# Substitutions in a minibinder against a PPOX class F420-dependent oxidoreductase

The target was a PPOX class F420-dependent oxidoreductase from Acidimicrobiales, with the sequence: MATIPSPAQTLLGSDAVAHVWTTNPDGSPQVSVVWVIAQEDEIVFGCDGDSVKARNLATDPSILLSIEDTERNERGFQRHLVIRGKARIEPGPDPELMDKLAVKYTGLKRHPLAMRDSPSALIVRVTIDRISGVGPWIDESD

The starting design was an 83-residue minibinder: SENFSPEELESAESLVVELAAKVFRKRKEGGSREEILALFRDLADEIGRRDPRRPALVREAFKRTLAPEYAERFLELFDEALQ

In silico complex, binder last:
């Protein structure tokens, strides 16, 4: 289990959206977009319990997150954070967590999505196995 | 009647998640109604107008993804943008 380096904490604290990749039963990838927040050394997002990603994670907890930064590195390549990890599903809803996400992504004090109060809402917590991509969150030595 | 696969719905819901962030951020910045409508016009241009199935999918995603009061407003702006 890896910790979140400070530069990755900065990107995860921004309003950059995360692309979530999960594995369908046939092995093909499924991708969707979520709002994320870092809590301790975990990445957290909400989703509907009836969503494809929720169903996929219930049978295969392997998850990949990709977050693009608006900045480029010294050589002009787009910075992006790639997180490979394992998902843990917890019951929701969690309105307090959702409202923190809303402030971050929208500036609203109350989360505007239906999942904030939905009895079928789930909370996904991602423990990190590996960080990669282009940017200050990777070690370019060796 | 429109039957959408779960994968189609989740892909459209991802568009809604991104659009909502843009719309509410623009509103907080003091963006005008025209600037807000432009975001919906950009979405309409992205999905295209020739296949009526595509706007129908986006409308369904608004209803499923957004709290009801926001879904109503997004639907109104989206319909205006499609004209």
């Amino acid at each position: 289990m890896a910790t979140i380096p400070s530069p990755a904490q900065t990107l995860l604290g921004s309003d950059a959206v995360a692309h979530v990749w999960t594995t369908n039963p046939d092995g093909s990838p499924q991708v969707s977009v979520v709002w994320v927040i870092a809590q301790e050394d975990e990445i957290v997002f909400g989703c509907d319990g009836d969503s494809v990603k929720a169903r996929n994670l219930a049978t295969d907890p392997s998850i990949l997150l990709s977050i693009e930064d608006t900045e480029r590195n010294e050589r002009g390549f787009q910075r992006h954070l790639v997180i490979r990890g394992k998902a843990r599903i917890e019951p929701g809803p969690d309105p307090e967590l959702m409202d923190k996400l809303a402030v971050k992504y929208t500036g609203l004090k109350r989360h505007p999505l239906a999942m904030r109060d939905s009895p079928s809402a789930l909370i996904v917590r991602v423990t990190i196995d590996r960080i990669s991509g282009v940017g200050p969150w990777i070690d370019e030595s060796d | 009647s429109e039957n959408f696969s779960p994968e189609e719905l989740e892909s459209a819901e991802s568009l809604v998640v991104e659009l909502a962030a843009k719309v509410f951020r623009k509103r907080k910045e003091g963006g005008s109604r025209e600037e807000i409508l432009a975001l919906f016009r950009d979405l309409a241009d992205e999905i295209g107008r020739r296949d009526p199935r595509r706007p129908a999918l986006v409308r369904e995603a608004f209803k499923r993804t957004l709290a009801p009061e926001y879904a109503e407003r997004f639907l109104e702006l989206f319909d205006e943008a499609l004209q």

The site on the target comprised a strand and the adjoining loop (Q30 to W35), a patch around S51, V52 and K53, the acidic residue D15, and a stretch of helix and loop from V103 to A114. The binder's first helix lay across it, with E10 near target K53 and F24, R25 and K28 near target Y105 to L108. The end of the binder's third helix and the following loop, T65 to Y70, met target P112 to A114.

All structures and outcomes described here were predicted by a model, and none was measured experimentally. Each variant was made from, and compared with, the best design so far, termed the incumbent.

(1) The substitution A21P replaced an alanine in the first helix that rested against target W35. It was predicted to boost binding, and the variant became the incumbent. The proline touched target Y105 as well as W35. Elsewhere, binder R25 reached target T106 and binder L66 reached target L113, while binder S14 left target S32. Although proline usually strains a helix, its ring may have filled the space beside these aromatic residues well enough to compensate.

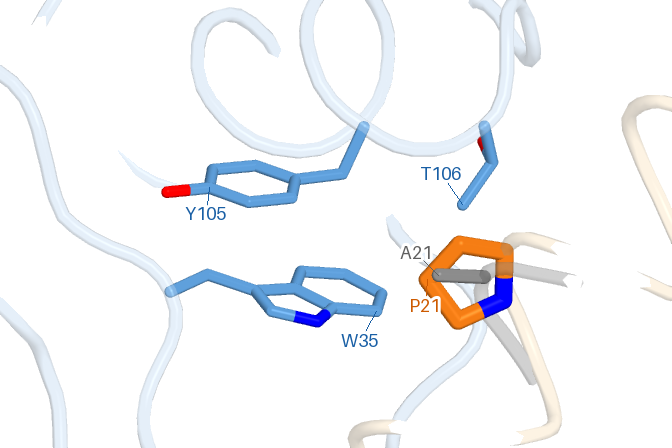
A21P beside target W35, Y105 and T106, with the old side chain in gray, the new one in orange and target residues in blue. Here and below, any dashes link polar atoms that lie close in one sampled model; the text goes by what most predictions agree on, which may be fewer bonds.

(2) In the loop after the third helix, L66F enlarged a leucine that lay against target L113. The change was predicted to diminish binding. Phenylalanine contacted both target P112 and L113, but binder R25 lost its hold on target Y105 and T106, and binder K28 left target G107. The larger ring probably won its local packing by unsettling the first helix.

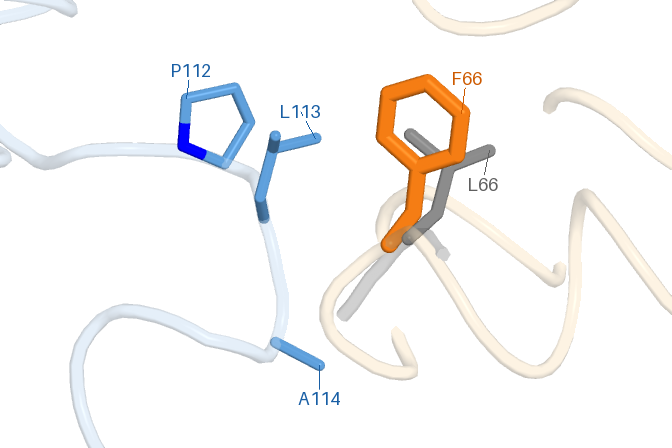
L66F with target P112, L113 and A114.

(3) A67K changed the next loop residue, whose backbone was hydrogen-bonded to that of target P112. Predicted binding was essentially unchanged, and the incumbent stood. The lysine kept that bond, bonded to the backbone of target H111, packed against P112, L113 and R116, and formed a salt bridge with D117. Its positive charge also lay near target R110 and R116, so repulsion may have cancelled these gains.

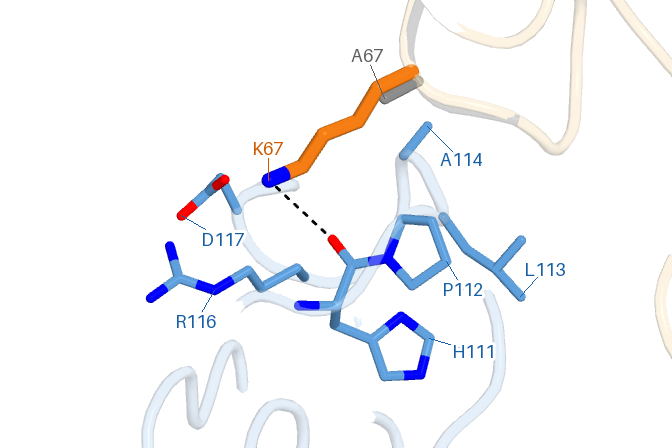
A67K among target H111 to A114, R116 and D117.

(4) This variant combined F24L, at a first-helix ring lying against target T106, L108 and P112, with L66Q, at the loop leucine touching target L113. The pair was predicted to diminish binding greatly. L24 no longer reached target P112, Q66 only grazed the target, and binder T65 came away from target L113. Reduced hydrophobic cover over this loop was a likely cause, though the effects of the substitutions could not be separated.

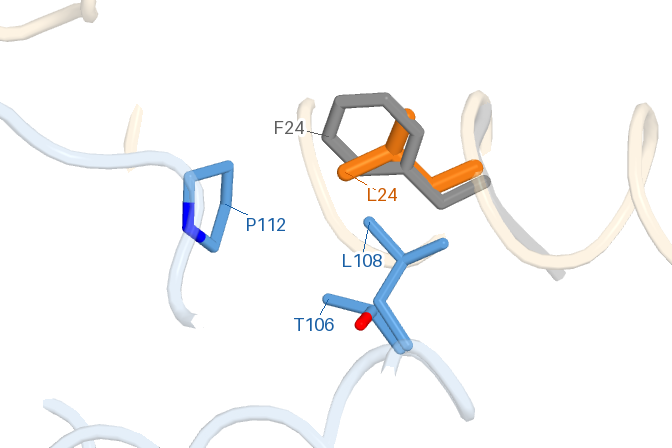
F24L facing target T106, L108 and P112.

(5) K28A shortened a first-helix lysine that leaned on target G107. The substitution left predicted binding much as it was and was not adopted. Alanine made no lasting contact with the target, which suggested that the lysine's contact at the edge of the site had contributed little.

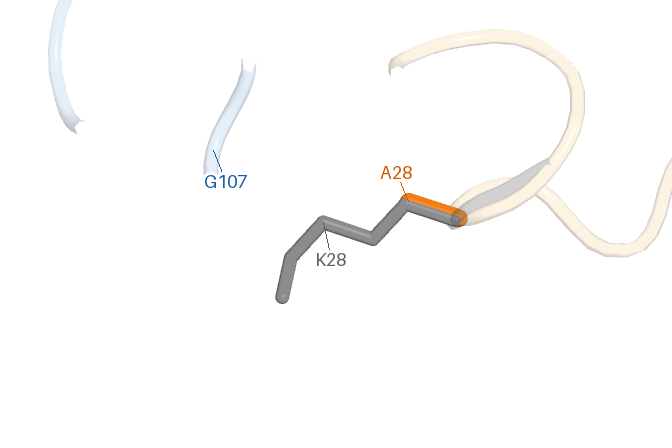
K28A next to target G107.

(6) V17W and E18Y altered neighbours in the first helix. Binder V17 had packed against target V33, V34 and W35, with a hydrogen bond from its backbone to W35, whereas E18 had only brushed target V17, H19 and V33. Together the substitutions were predicted to diminish binding. Yet the tryptophan kept the valine's contacts, reached target L113 and M115, and bonded to the V33 backbone, while the tyrosine packed against target V17 and V33 and bonded to H19. These contacts did not explain the loss, although the large rings may have been hard to accommodate.

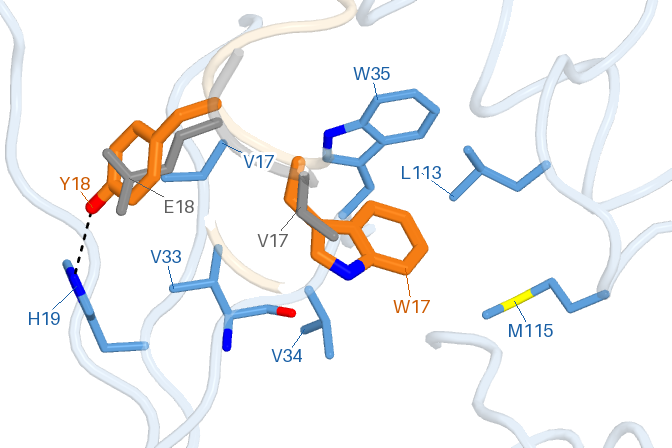
Binder substitutions V17W and E18Y with target V17, H19, V33 to W35, L113 and M115.

(7) E10M was paired with F24Y. Binder E10 had formed a salt bridge with target K53, hydrogen-bonded to Q30 and the backbone of V52 and K53, and packed against S32, S51 and V52; F24 had covered target T106, L108 and P112. This combination was predicted to diminish binding sharply. Methionine merely lay against target Q30 and S32, and tyrosine missed target P112. Binder R25, K28 and L66 also shed contacts. Removal of the carboxylate's polar network plausibly mattered, but this variant did not isolate it.

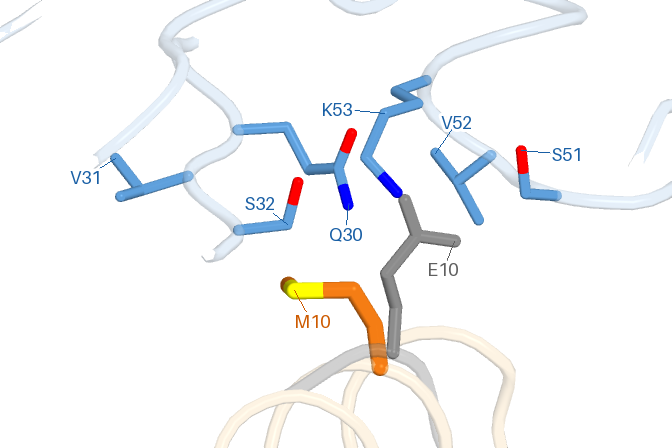
E10M with target Q30 to S32 and S51 to K53.

(8) P21V and L66S replaced the proline against target W35 and Y105 and the leucine against target L113. Predicted binding was greatly diminished. Valine kept the proline's partners, but serine scarcely reached the target. Binder V17 lost its contact with target V34 and its bond to W35, and binder R25 its bond to the target Y105 backbone. Either a shift of the first helix or the loss of a hydrophobic loop residue could have been responsible.

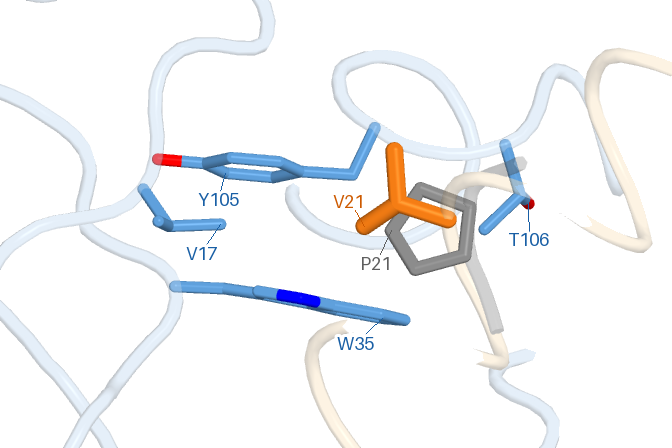
P21V near target V17, W35, Y105 and T106.

(9) E18A removed a glutamate that skimmed target V17, H19 and V33, and L66I reshaped the side chain on target L113. The pair was predicted to boost binding, and both were carried forward with A21P in the new incumbent. Neither new residue made more than glancing contact, but binder A67 now packed against target P112 and binder S14 against target S32. Isoleucine may have seated the loop better, or alanine may have spared a charge from lying beside the target's valines; neither could be credited alone.

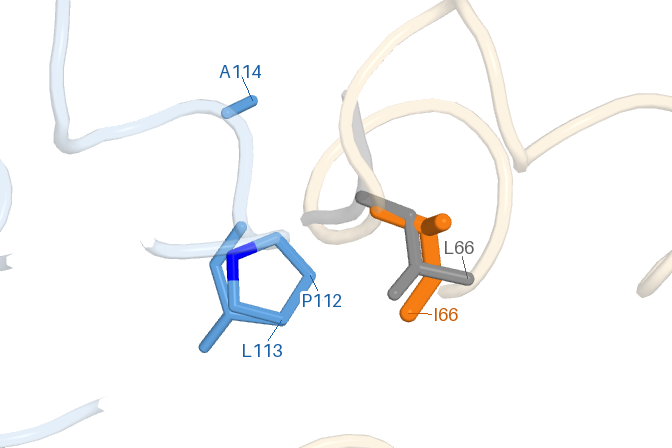
L66I alongside target P112, L113 and A114.

(10) P6I and S14N were introduced together in the first helix. P6 had been marginally in touch with target V52 and R55, while S14 had sat against target S32 and V33 and hydrogen-bonded to the V33 backbone. The substitutions were predicted to diminish binding. Isoleucine only brushed target R55. Asparagine kept the serine's contacts and added a bond to the target V31 backbone, but binder E10 lost its bonds to target Q30 and the K53 backbone, along with its packing against S32. The longer side chain may have displaced the glutamate, although P6I could also have contributed.

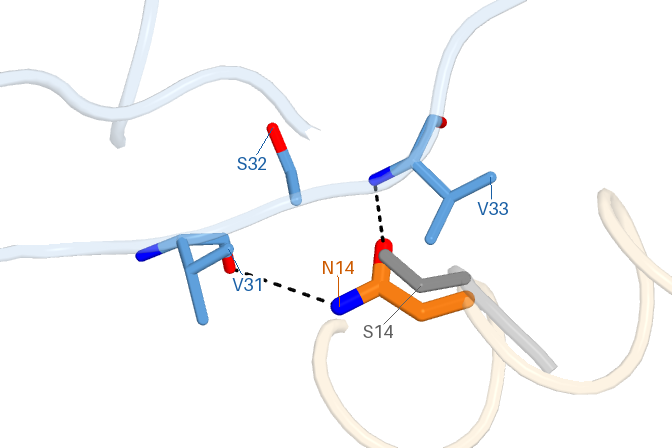
S14N against target V31, S32 and V33.

(11) At the end of the third helix, T65L replaced a threonine that rested on target L113 and shared a backbone hydrogen bond with target A114. The prediction was for diminished binding. The backbone bond survived, but the contact with L113 did not, suggesting that the compact, β-branched threonine fitted here better than the more hydrophobic leucine.

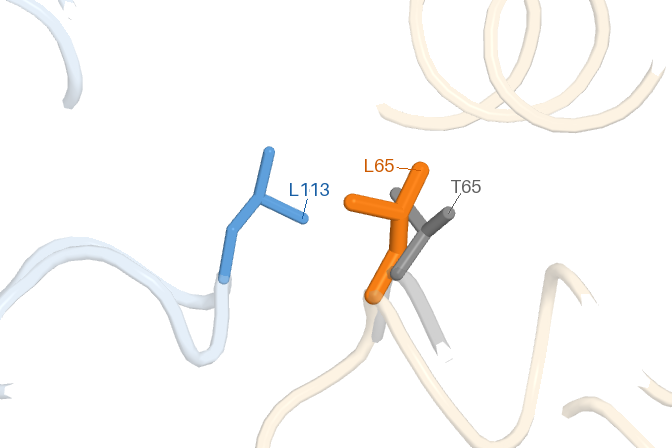
T65L beside target L113.

(12) A67V enlarged the loop alanine, which by now touched target P112 and L113 in addition to its backbone bond with P112. No appreciable change in binding was predicted, so alanine was retained. Valine made the same contacts, and binder Y70 gained one with target L108. As lysine had also been tolerated, this position appeared to act chiefly through its backbone.

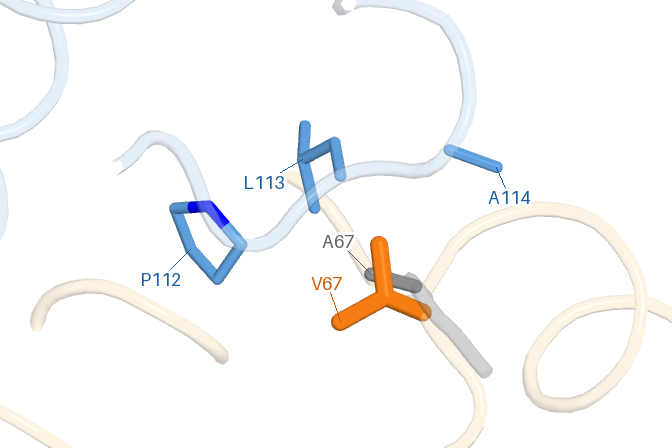
A67V with target P112, L113 and A114.

(13) S14V exchanged the serine that lay against target S32 and V33 and bonded to the V33 backbone. This single substitution was predicted to diminish binding severely. Valine preserved the packing but lacked the hydrogen bond, and binder V17 drew away from target V34. A backbone polar group on the target strand was probably left covered without a partner, a cost that added hydrophobic surface could not repay.

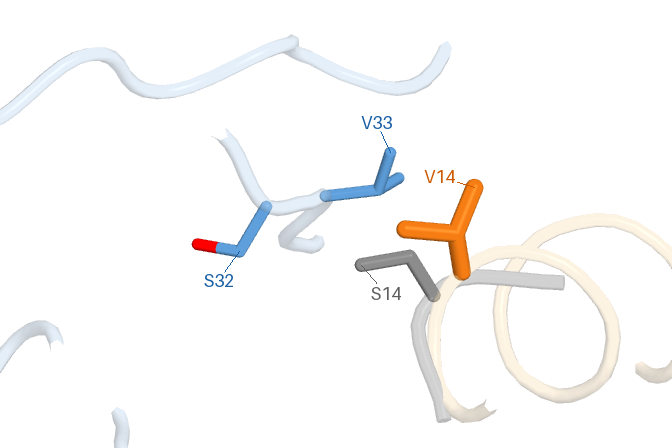
S14V facing target S32 and V33.

(14) Y70H replaced the loop tyrosine resting on target P112. Predicted binding stayed about level, and the incumbent was kept. Histidine lay against the same proline, so a smaller flat ring seemed sufficient for this contact.

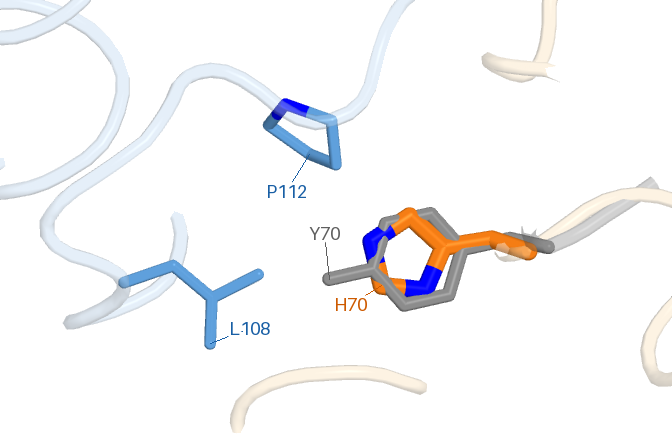
Y70H near target L108 and P112.

(15) E10M was now made alone, at the glutamate that bonded to target Q30 and the V52 and K53 backbone and paired with the K53 charge. Even without F24Y, it was predicted to diminish binding greatly. Methionine touched only target Q30 and S32 and made none of these polar interactions; binder K28 also lost a bond to the target G107 backbone. This patch apparently needed the carboxylate, for which a nonpolar chain of similar length was no replacement.

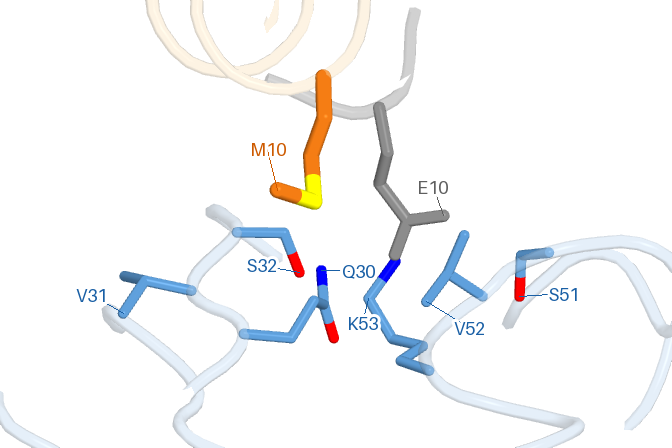
E10M amid target Q30, V31, S32, S51, V52 and K53.

(16) R25K changed a first-helix arginine that formed a salt bridge with target D15, packed against D15 and T106, and bonded to the backbone of target K104 and Y105. The substitution was predicted to be roughly neutral and was not carried forward. Lysine kept the salt bridge and the packing but not the backbone bonds, which therefore seemed dispensable.

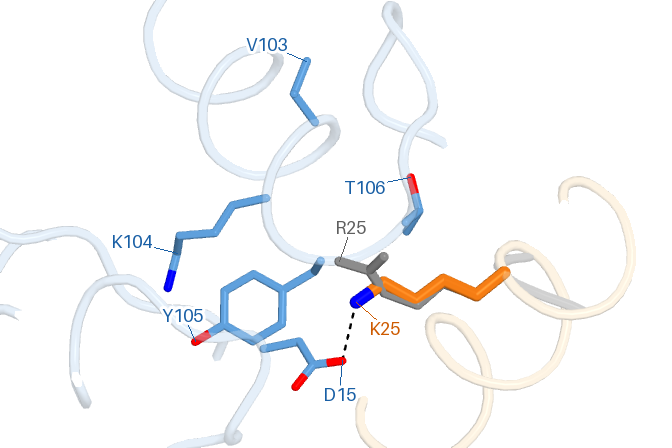
R25K with target D15 and V103 to T106.

(17) E10D shortened the glutamate engaged with target Q30, S32 and S51 to K53, and V17L lengthened the binder valine on target V33, V34 and W35. The two were predicted to diminish binding by a wide margin. Aspartate still bonded to target Q30 and the V52 backbone but lost the salt bridge and backbone bond to K53, while leucine lost target V34. Binder E13 paired with target K53 instead, and binder E7 met target V52. The shorter acid probably could not span the patch, although V17L may have shared the cost.

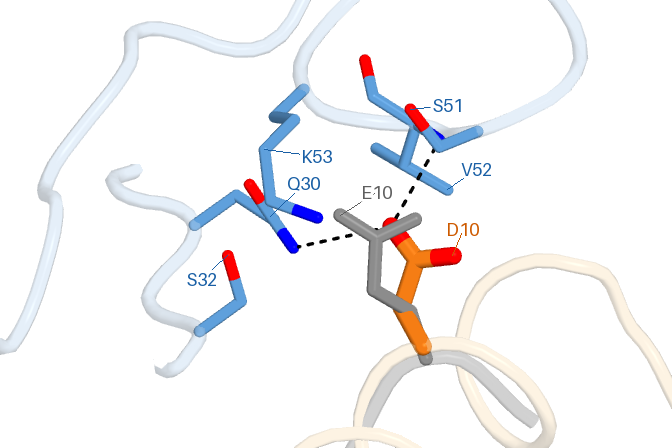
E10D beside target Q30, S32, S51, V52 and K53.

The best design overall was variant 9, whose substitutions E18A, A21P and L66I were together predicted to boost binding over the starting design, with a confidently modelled interface. Its sequence was: SENFSPEELESAESLVVALAPKVFRKRKEGGSREEILALFRDLADEIGRRDPRRPALVREAFKRTIAPEYAERFLELFDEALQ

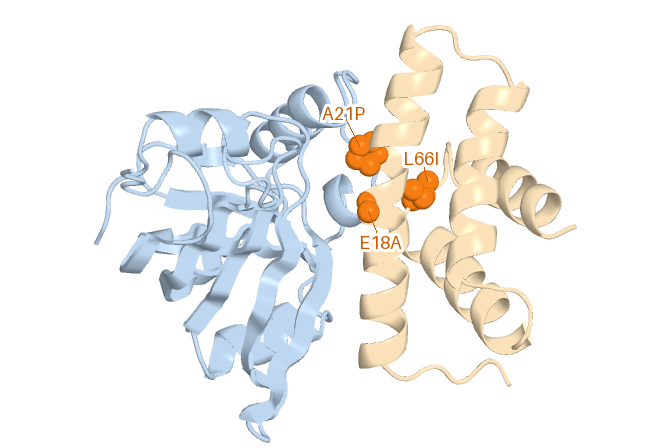
The final complex, with the target in pale blue, the binder in pale orange and the side chains changed by E18A, A21P and L66I as orange spheres.

Taken together, the predictions favored a binder anchored by precise polar contacts from its first helix. Position 10 called for glutamate, long enough to engage target Q30, V52 and K53 at once, and position 14 for serine, a small hydrogen-bonding partner for the target V33 backbone. A nonpolar residue at either was very costly. Further along, the favored arrangement was valine at 17 and proline at 21 around target W35, alanine at 18, and phenylalanine at 24 reaching target P112, although positions 17, 18 and 24 were only changed alongside other substitutions. Either arginine or lysine served at 25, opposite target D15.

Against target P112 to A114, the predictions favored backbone hydrogen bonds from binder positions 65 and 67, threonine at 65, and a medium-sized aliphatic residue at 66. The side chains at 28, 67 and 70 tolerated the changes tried. The choices to avoid were leucine at 65 and phenylalanine at 66 and, on the weaker evidence of paired substitutions, a shorter acid at 10, asparagine at 14, large rings at 17 and 18, and polar residues at 66. Extra contacts from larger side chains were no guarantee of better predicted binding, particularly where they disturbed those already in place.